Antibody side chains at a metalloprotease surface

How does an antibody grip a glycine-rich loop that offers mostly backbone and a phenylalanine ring, with charged residues on either side? That is the chemical problem posed by this site on the target, a metalloprotease or one domain of it. The structures here are computed, so every effect on binding is a prediction rather than a measurement.

Target sequence: MRIHVHRTGGFAGVDRRAEVDTSGRPDADDWQDLAKQAVATGRTEPPVGVPDGFSYQITVDGRTVYCSDPRLTKEQRSLITKVMKEGA

Starting antibody Fv: VH: QVQLVQSGAEVKKPGASVKVSCKASGYTFTDYTIHWVRQAPGQGLEWIGYIDTEKGTSYYNQKFKNRVTMTRDTSTSTAYMELSRLRSEDTAVYYCARVGFDKELDVNFLDIWGQGTTLTVSS VL: DIQMTQSPSSLSASVGDRVTITCKASQSLYYYGNNLLNWYQQKPGKAPKLLIYAADVLQSGVPSRFSGSGSGTDFTLTISPVQAEDFATYYCQQALASPTTFGAGTKLELK

Here is the predicted structure of the unmutated complex.
Amino acid sequence: MRIHVHRTGGFAGVDRRAEVDTSGRPDADDWQDLAKQAVATGRTEPPVGVPDGFSYQITVDGRTVYCSDPRLTKEQRSLITKVMKEGA
Amino acid sequence: QVQLVQSGAEVKKPGASVKVSCKASGYTFTDYTIHWVRQAPGQGLEWIGYIDTEKGTSYYNQKFKNRVTMTRDTSTSTAYMELSRLRSEDTAVYYCARVGFDKELDVNFLDIWGQGTTLTVSS
Amino acid sequence: DIQMTQSPSSLSASVGDRVTITCKASQSLYYYGNNLLNWYQQKPGKAPKLLIYAADVLQSGVPSRFSGSGSGTDFTLTISPVQAEDFATYYCQQALASPTTFGAGTKLELK
Repeated sequence: MRIHVHRTGGFAGVDRRAEVDTSGRPDADDWQDLAKQAVATGRTEPPVGVPDGFSYQITVDGRTVYCSDPRLTKEQRSLITKVMKEGA
Repeated sequence: QVQLVQSGAEVKKPGASVKVSCKASGYTFTDYTIHWVRQAPGQGLEWIGYIDTEKGTSYYNQKFKNRVTMTRDTSTSTAYMELSRLRSEDTAVYYCARVGFDKELDVNFLDIWGQGTTLTVSS
Repeated sequence: DIQMTQSPSSLSASVGDRVTITCKASQSLYYYGNNLLNWYQQKPGKAPKLLIYAADVLQSGVPSRFSGSGSGTDFTLTISPVQAEDFATYYCQQALASPTTFGAGTKLELK
């Protein structure tokens, strides 16, 4: 499973991207469960306007959803955090 | 050495425009966003906006949206801020600042500042 | 917009004193394990200088007598012991949302 996160917005105006390939990882099942839950509540279209905080584009195996602070679900927050810390 | 050097002091009349320059050296200009912050005499710091130096796109504090334009020239590593329809309340020191980051923590801050450009707006 | 309230607006101290400056945000600055609050020092006629980021991380080259603490909405800058070169104005900044906002400043003066 390939998970890509693109973060925009916030104070700094700095875009950040990170990606994880979960194939062959010992924790692959945990990643897959988290990714499925995070994507389930995401929006299918990009947001309109300029958000005050961070906005995210999450792509899992070619499917893209959108979400933003402060309305992230717990699973969205966990997935974004893991991808940003562990991804390349 | 990493530095930002700004253009010199300006004196303007109400209704005029000013364009302040901010030349970067010692680092790759297009790798870092440039922010503009002002400080009225005896007052605190007020954020004006930023420009993405790679893309040339900018985002302005709503207070200034209709009067400010931020541009850059990548060939000279220079950012610009133009403020129009000047009023006496625009009298301030104008700073440019680079956005630094801590990669491990994934946080941002204004790590390098220009020396400031004094603008005086008086009749 | 996130409002930043600094206190006190000014204080007097002697060289060798311990001083504390507080900063309160109108909403939490906590973001994925970090508090997105920065501290700056400004001397008269000079640009601001970054001291602390993420509430408690010292910028490179900043003396260890400066420290930051706090979380969520309440933050503190501590200077101990105060040195002659520390008499300046100090600003907090929320680094979470656009527009970024600063506290009104705290002027530290020689007693």

Residues are numbered sequentially along each chain. Each trial is compared with the working design, the best variant up to that point.

Problem: Light-chain Ala95 rests against target Phe11. What does p.Ala95Leu do?

Solution: It is predicted to impair binding severely and is dropped. No reliable bound arrangement emerges, perhaps because leucine needs more room than the ring leaves.

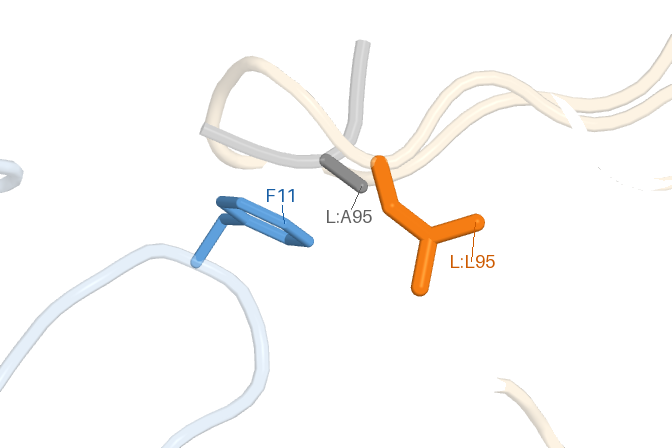
Light-chain p.Ala95Leu beside target Phe11, with the old side chain gray, the new one orange and the target blue. In every panel, a dashed line is a polar contact in that particular model; the text counts only contacts that most of the models share.

Problem: Light-chain Tyr32 lies against target Arg77. How does p.Tyr32Met fare?

Solution: It is expected to help and enters the working design. Methionine touches target Arg77 and Ile80, while light-chain Leu96 gains a backbone hydrogen bond with target Phe11 and contact with target Phe54. A flexible, nonpolar side chain may let the light chain settle closer.

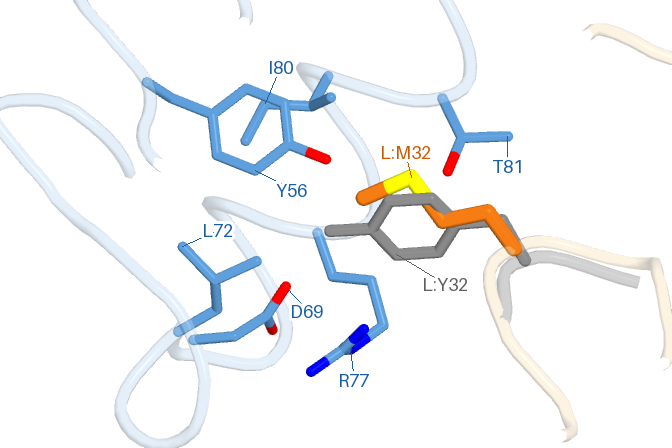
Light-chain p.Tyr32Met with target Arg77, Ile80 and Thr81.

Problem: Light-chain Gln93 borders target Phe11. What follows from p.Gln93Trp?

Solution: The variant is a poorer predicted binder and is set aside. Tryptophan still meets the ring, and heavy-chain Phe101 reaches target Arg16. The contacts do not explain the loss, though crowding is plausible.

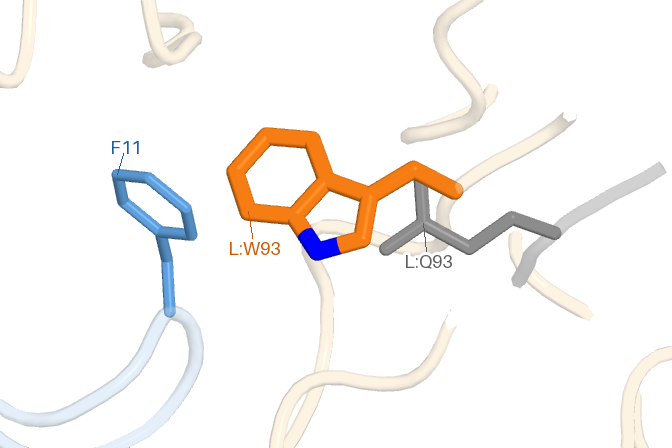
Light-chain p.Gln93Trp beside target Phe11.

Problem: Heavy-chain Lys55 forms a salt bridge with target Asp15, and light-chain Ala95 touches target Phe11. What if p.Lys55Tyr and p.Ala95Met come together?

Solution: The pair is computed to be highly unfavorable and is discarded. The complex cannot be modeled with confidence. Bulk at light-chain position 95 is again a suspect, although this trial cannot separate the mutations.

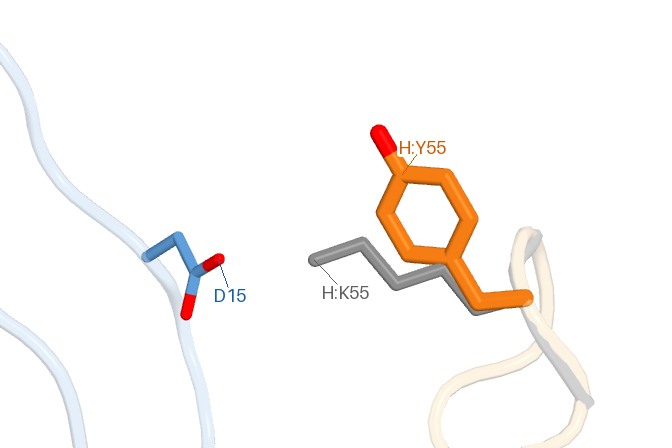
Heavy-chain p.Lys55Tyr, laid onto the earlier design's pose, with target Asp15.

Problem: Heavy-chain Tyr32 has no lasting target contact, and heavy-chain Phe109 only grazes target Phe11. What do p.Tyr32His and p.Phe109Tyr do?

Solution: Predicted binding is about the same, and neither is kept. Both new residues remain peripheral, which may explain the tolerance. Elsewhere, the heavy chain gains contacts with target Ala12 and Gly13, while light-chain Leu96 leaves target Phe54.

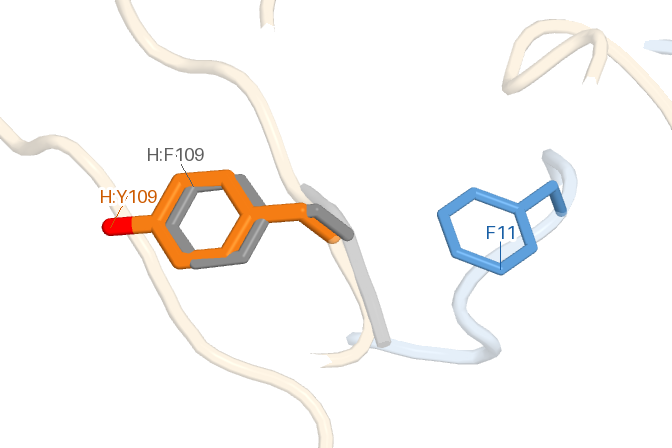
Heavy-chain p.Phe109Tyr with target Phe11.

Problem: Heavy-chain Phe101 makes no consistent contact with the target. Does p.Phe101Ile matter?

Solution: It is computed to be roughly neutral and is not retained. Isoleucine is equally unengaged. Light-chain Tyr31 trades target Asp69 for Arg7, and light-chain Met32 trades target Ile80 for Thr81, apparently even exchanges.

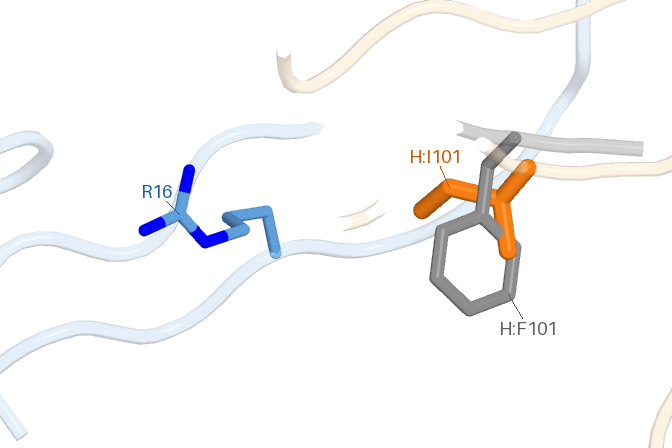
Heavy-chain p.Phe101Ile with target Arg16.

Problem: Heavy-chain Lys55 pairs with target Asp15, while heavy-chain Phe101 lacks a steady partner. What comes of p.Lys55Thr with p.Phe101Asn?

Solution: Expected affinity hardly moves, and the working design stands. Neither replacement holds onto the target, suggesting that this salt bridge contributes little, as is common for charges exposed to water.

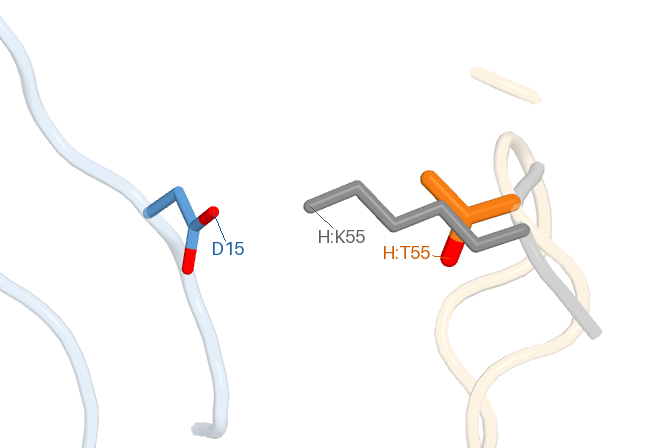
Heavy-chain p.Lys55Thr with target Asp15.

Problem: Heavy-chain Asn108 sits against target Phe11 and Ala12. How does p.Asn108Arg compare?

Solution: It is expected to reduce affinity and is dropped. Arginine keeps those contacts but brings positive charge near target Arg7, and heavy-chain His35 loses its hydrogen bond to the target Ala12 backbone. Repulsion and displacement may both contribute.

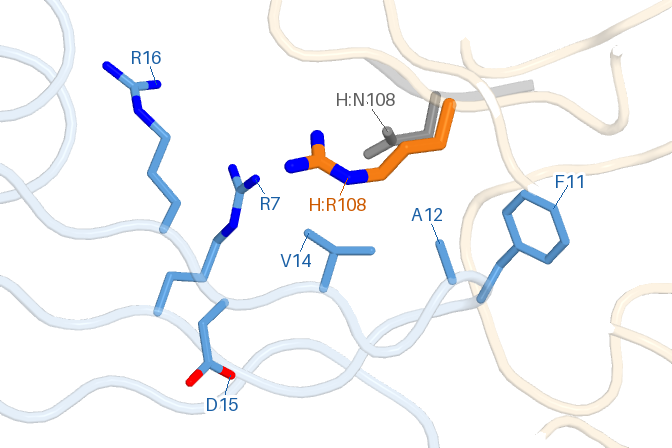
Heavy-chain p.Asn108Arg with target Arg7, Phe11 and Ala12.

Problem: Heavy-chain Thr33 skims target Ala12, Gly13 and Val14, and heavy-chain Phe101 remains unengaged. What about p.Thr33Leu with p.Phe101Glu?

Solution: Together they are predicted to improve binding, and both are carried forward. Leucine lies against target Gly13, and glutamate brushes target Val14. Light-chain Met32 gains target Thr81 and Met84, while heavy-chain Asn108 leaves target Phe11 and light-chain Tyr31 leaves target Asp69. Leucine may cover the bare glycine backbone better, but neither mutation can take sole credit.

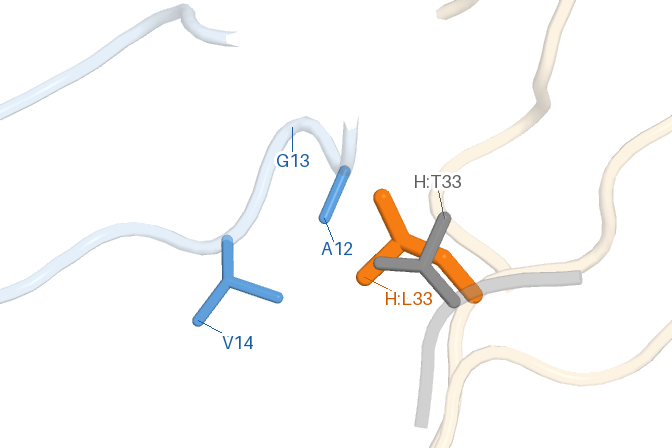
Heavy-chain p.Thr33Leu with target Ala12, Gly13 and Val14.

Problem: Heavy-chain His35 touches target Phe11 and Ala12, hydrogen bonding to the latter's backbone, and light-chain Ala95 flanks the same ring. What happens with p.His35Trp and p.Ala95Glu?

Solution: This far poorer predicted binder is set aside. No dependable pose is found. Either tryptophan's bulk or a charge beside the nonpolar ring could be responsible.

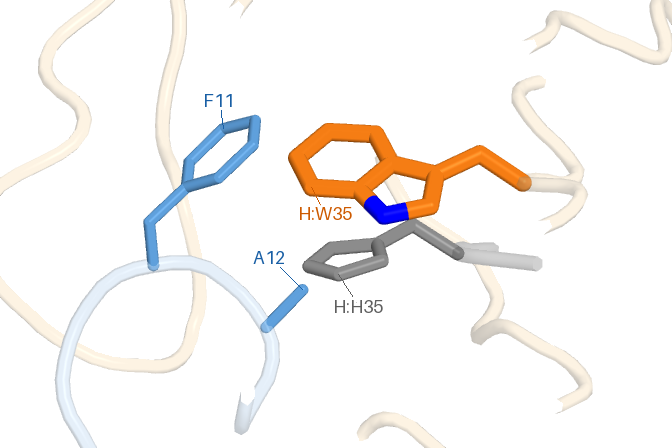
Heavy-chain p.His35Trp with target Phe11 and Ala12.

Problem: Light-chain Ala97 makes glancing contact with target Gly10, Phe11, Asp52 and Gly53. What does p.Ala97Arg change?

Solution: Predicted binding stays level, so alanine remains. Arginine meets target Asp52 without forming a salt bridge. Other light-chain contacts shift, and light-chain Leu96 loses its backbone bond with target Phe11, possibly offsetting any gain.

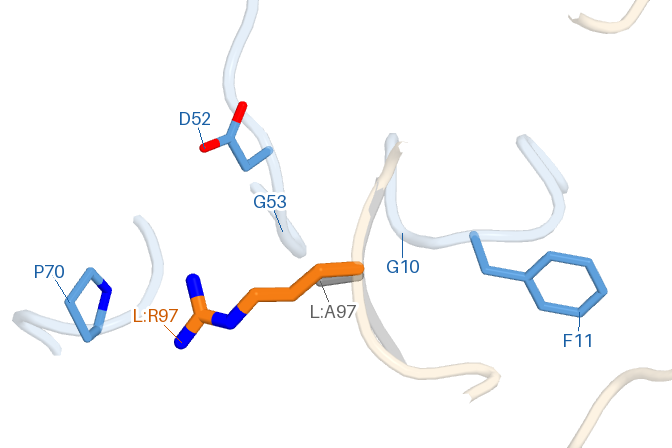
Light-chain p.Ala97Arg with target Phe11, Asp52 and Gly53.

Problem: Light-chain Ser98 shares a backbone hydrogen bond with target Asp52. How does p.Ser98Arg fare?

Solution: Computed affinity is essentially unchanged, and the mutation is left out. The backbone bond survives, while arginine lies along target Gly9 to Phe11 and bonds to the target Pro51 backbone. Among other shifts, light-chain Met32 leaves target Thr81 and Met84. New contacts need not bring a net benefit.

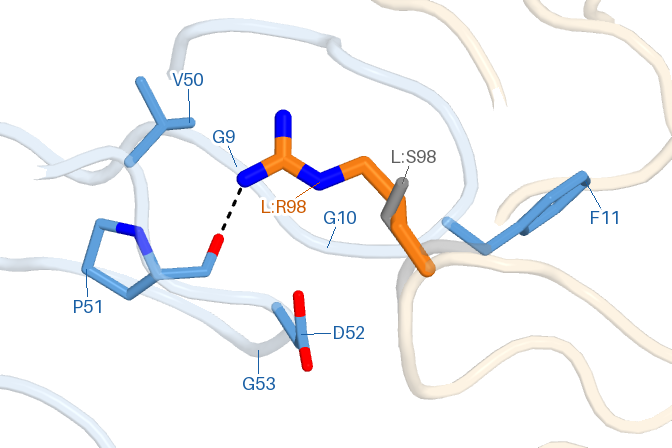
Light-chain p.Ser98Arg with target Gly9, Gly10, Phe11, Pro51 and Asp52.

Problem: Light-chain Ala97 still just brushes target Gly10, Phe11, Asp52 and Gly53. What does p.Ala97Val change?

Solution: It is expected to enhance affinity and joins the working design. Valine fits against target Asp52 and Gly53 with contacts elsewhere intact. Its short, branched side chain probably fills a gap without disturbing its neighbors.

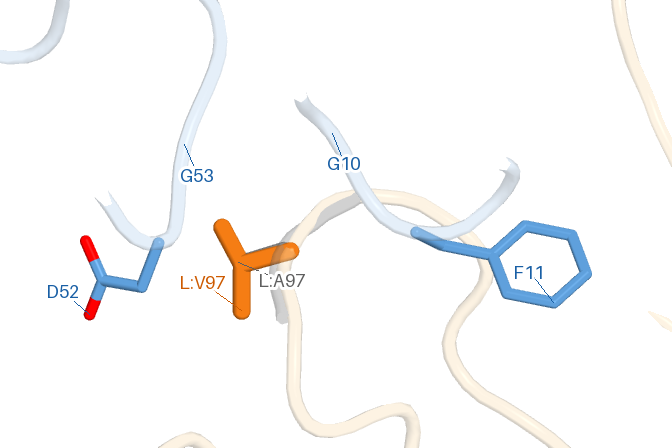
Light-chain p.Ala97Val with target Phe11, Asp52 and Gly53.

Problem: Heavy-chain Leu110 and light-chain Gln93 both contact target Phe11. What results from p.Leu110Ile with p.Gln93Pro?

Solution: The combination is expected to hurt greatly and is discarded. Isoleucine still reaches the ring, but proline does not. Heavy-chain His35 loses its hold on target Ala12, though heavy-chain Asn108 gains target Val14. Altered branching or proline's constrained backbone may distort the pocket.

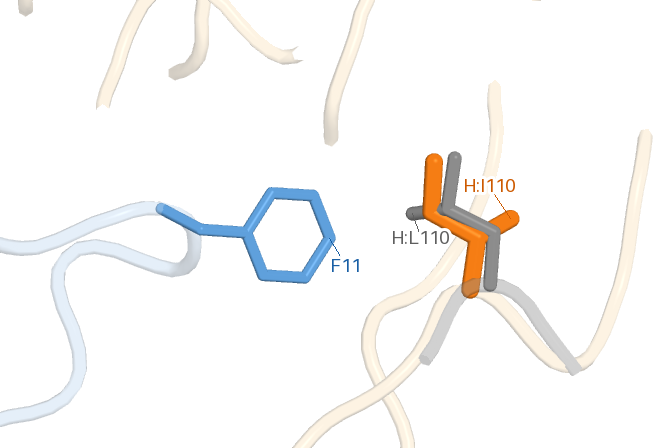
Heavy-chain p.Leu110Ile beside target Phe11.

Problem: Light-chain Tyr31 hydrogen bonds to target Arg7 and Tyr56 and leans on target Arg7 and Phe54. What is the effect of p.Tyr31Phe?

Solution: It is computed to be unfavorable, so tyrosine stays. Phenylalanine retains only the contact with target Phe54. Since the residues differ by just a hydroxyl, that group's hydrogen bonds likely matter.

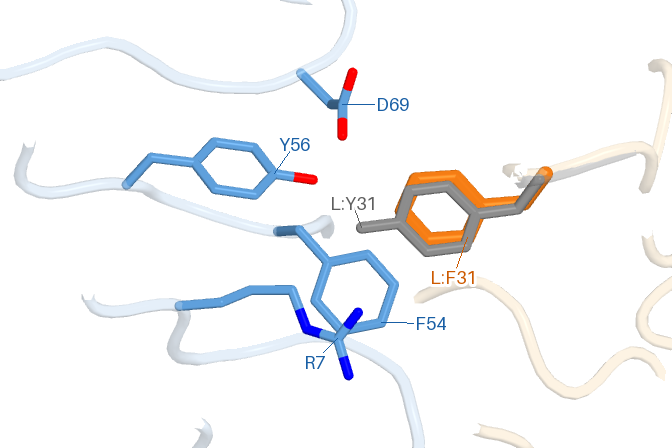
Light-chain p.Tyr31Phe with target Arg7, Phe54, Tyr56 and Asp69.

Problem: Heavy-chain Leu33 covers target Gly13. How does p.Leu33Asn compare?

Solution: It is predicted to impair binding and is not kept. Asparagine hydrogen bonds to the backbone of target Ala12 and Gly13, while light-chain Tyr31 swaps target Arg7 for Asp69 and light-chain Met32 leaves target Thr81. The new bonds may not repay the cost of stripping water from the amide.

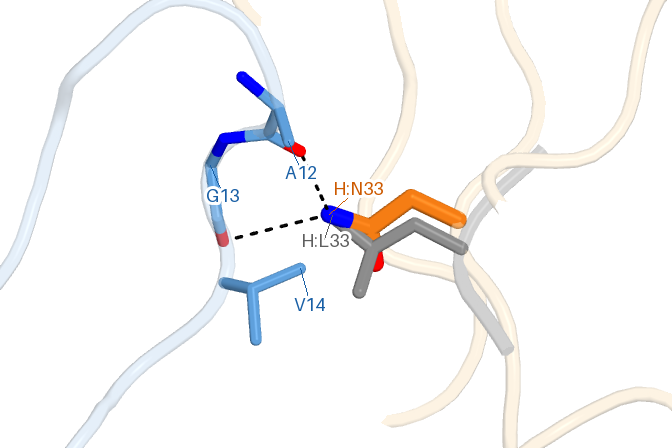
Heavy-chain p.Leu33Asn with target Ala12, Gly13 and Val14.

Problem: Light-chain Thr100 adjoins target Phe11. What does p.Thr100Leu do?

Solution: It is expected to reduce affinity sharply and is dropped. Leucine still touches the ring, and light-chain Tyr31 and Met32 shift as in the previous trial. These contacts hardly explain so large a loss, but leucine may overfill the pocket.

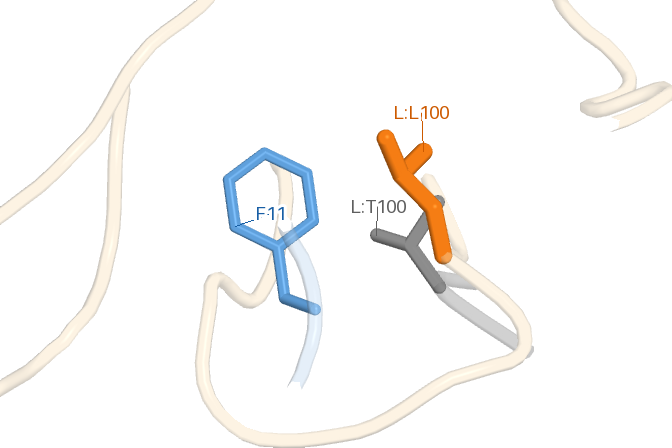
Light-chain p.Thr100Leu beside target Phe11.

Problem: Heavy-chain Tyr59 rests on target Val50, and heavy-chain Asp106 forms salt bridges with target Arg7 and Arg16. What follows from p.Tyr59Trp with p.Asp106Tyr?

Solution: The result is a poorer predicted binder, and neither mutation stays. Tryptophan scarcely reaches target Val50. Tyrosine makes hydrogen bonds involving target Arg7, Arg16 and Met84, but the salt bridges are gone. Lost charge pairing, looser packing or both may be the cause.

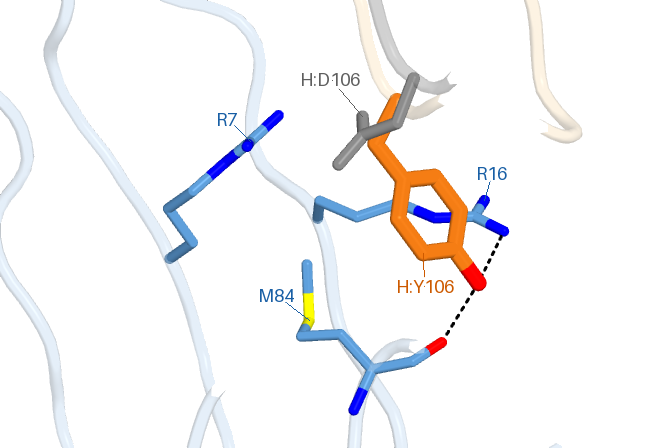
Heavy-chain p.Asp106Tyr with target Arg7, Arg16 and Met84.

The best design of the series carries light-chain p.Tyr32Met and p.Ala97Val with heavy-chain p.Thr33Leu and p.Phe101Glu. It is a far better predicted binder than the start, and its interface is modeled with confidence.

Final sequence: VH: QVQLVQSGAEVKKPGASVKVSCKASGYTFTDYLIHWVRQAPGQGLEWIGYIDTEKGTSYYNQKFKNRVTMTRDTSTSTAYMELSRLRSEDTAVYYCARVGEDKELDVNFLDIWGQGTTLTVSS VL: DIQMTQSPSSLSASVGDRVTITCKASQSLYYMGNNLLNWYQQKPGKAPKLLIYAADVLQSGVPSRFSGSGSGTDFTLTISPVQAEDFATYYCQQALVSPTTFGAGTKLELK

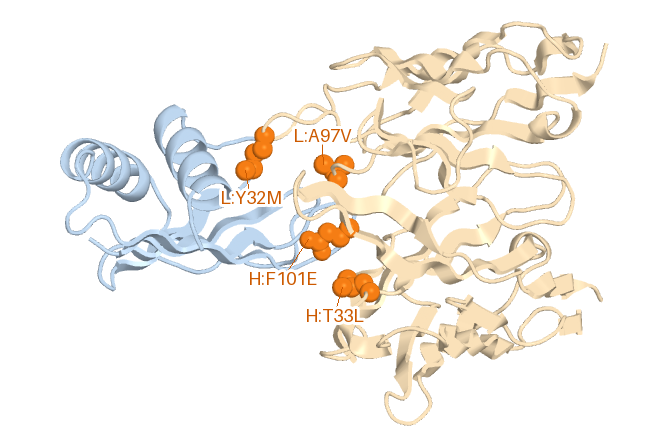
The whole final complex, with the target pale blue, the antibody pale orange and side chains that differ from the start as orange spheres.

What does this target want from a binder? The predictions favor a close-fitting pocket for target Phe11, lined by heavy-chain His35 and Leu110 and light-chain Gln93, Ala95 and Thr100. Around it, they favor moderately sized nonpolar side chains: heavy-chain Leu33 over target Gly13, light-chain Val97 against target Asp52 and Gly53, and light-chain Met32 along the target helix bearing Thr81 and Met84.

The polar features worth preserving in these models are the light-chain Tyr31 hydroxyl, the bond from heavy-chain His35 to the target backbone, the backbone bonds of light-chain Leu96 and Ser98, and probably the negative charge of heavy-chain Asp106. Heavy-chain position 101 appears tolerant, and the heavy-chain Lys55 salt bridge dispensable. The predictions argue against positive charge near target Arg7, against trading heavy-chain Leu33 for a polar amide and, above all, against larger side chains in the pocket around target Phe11.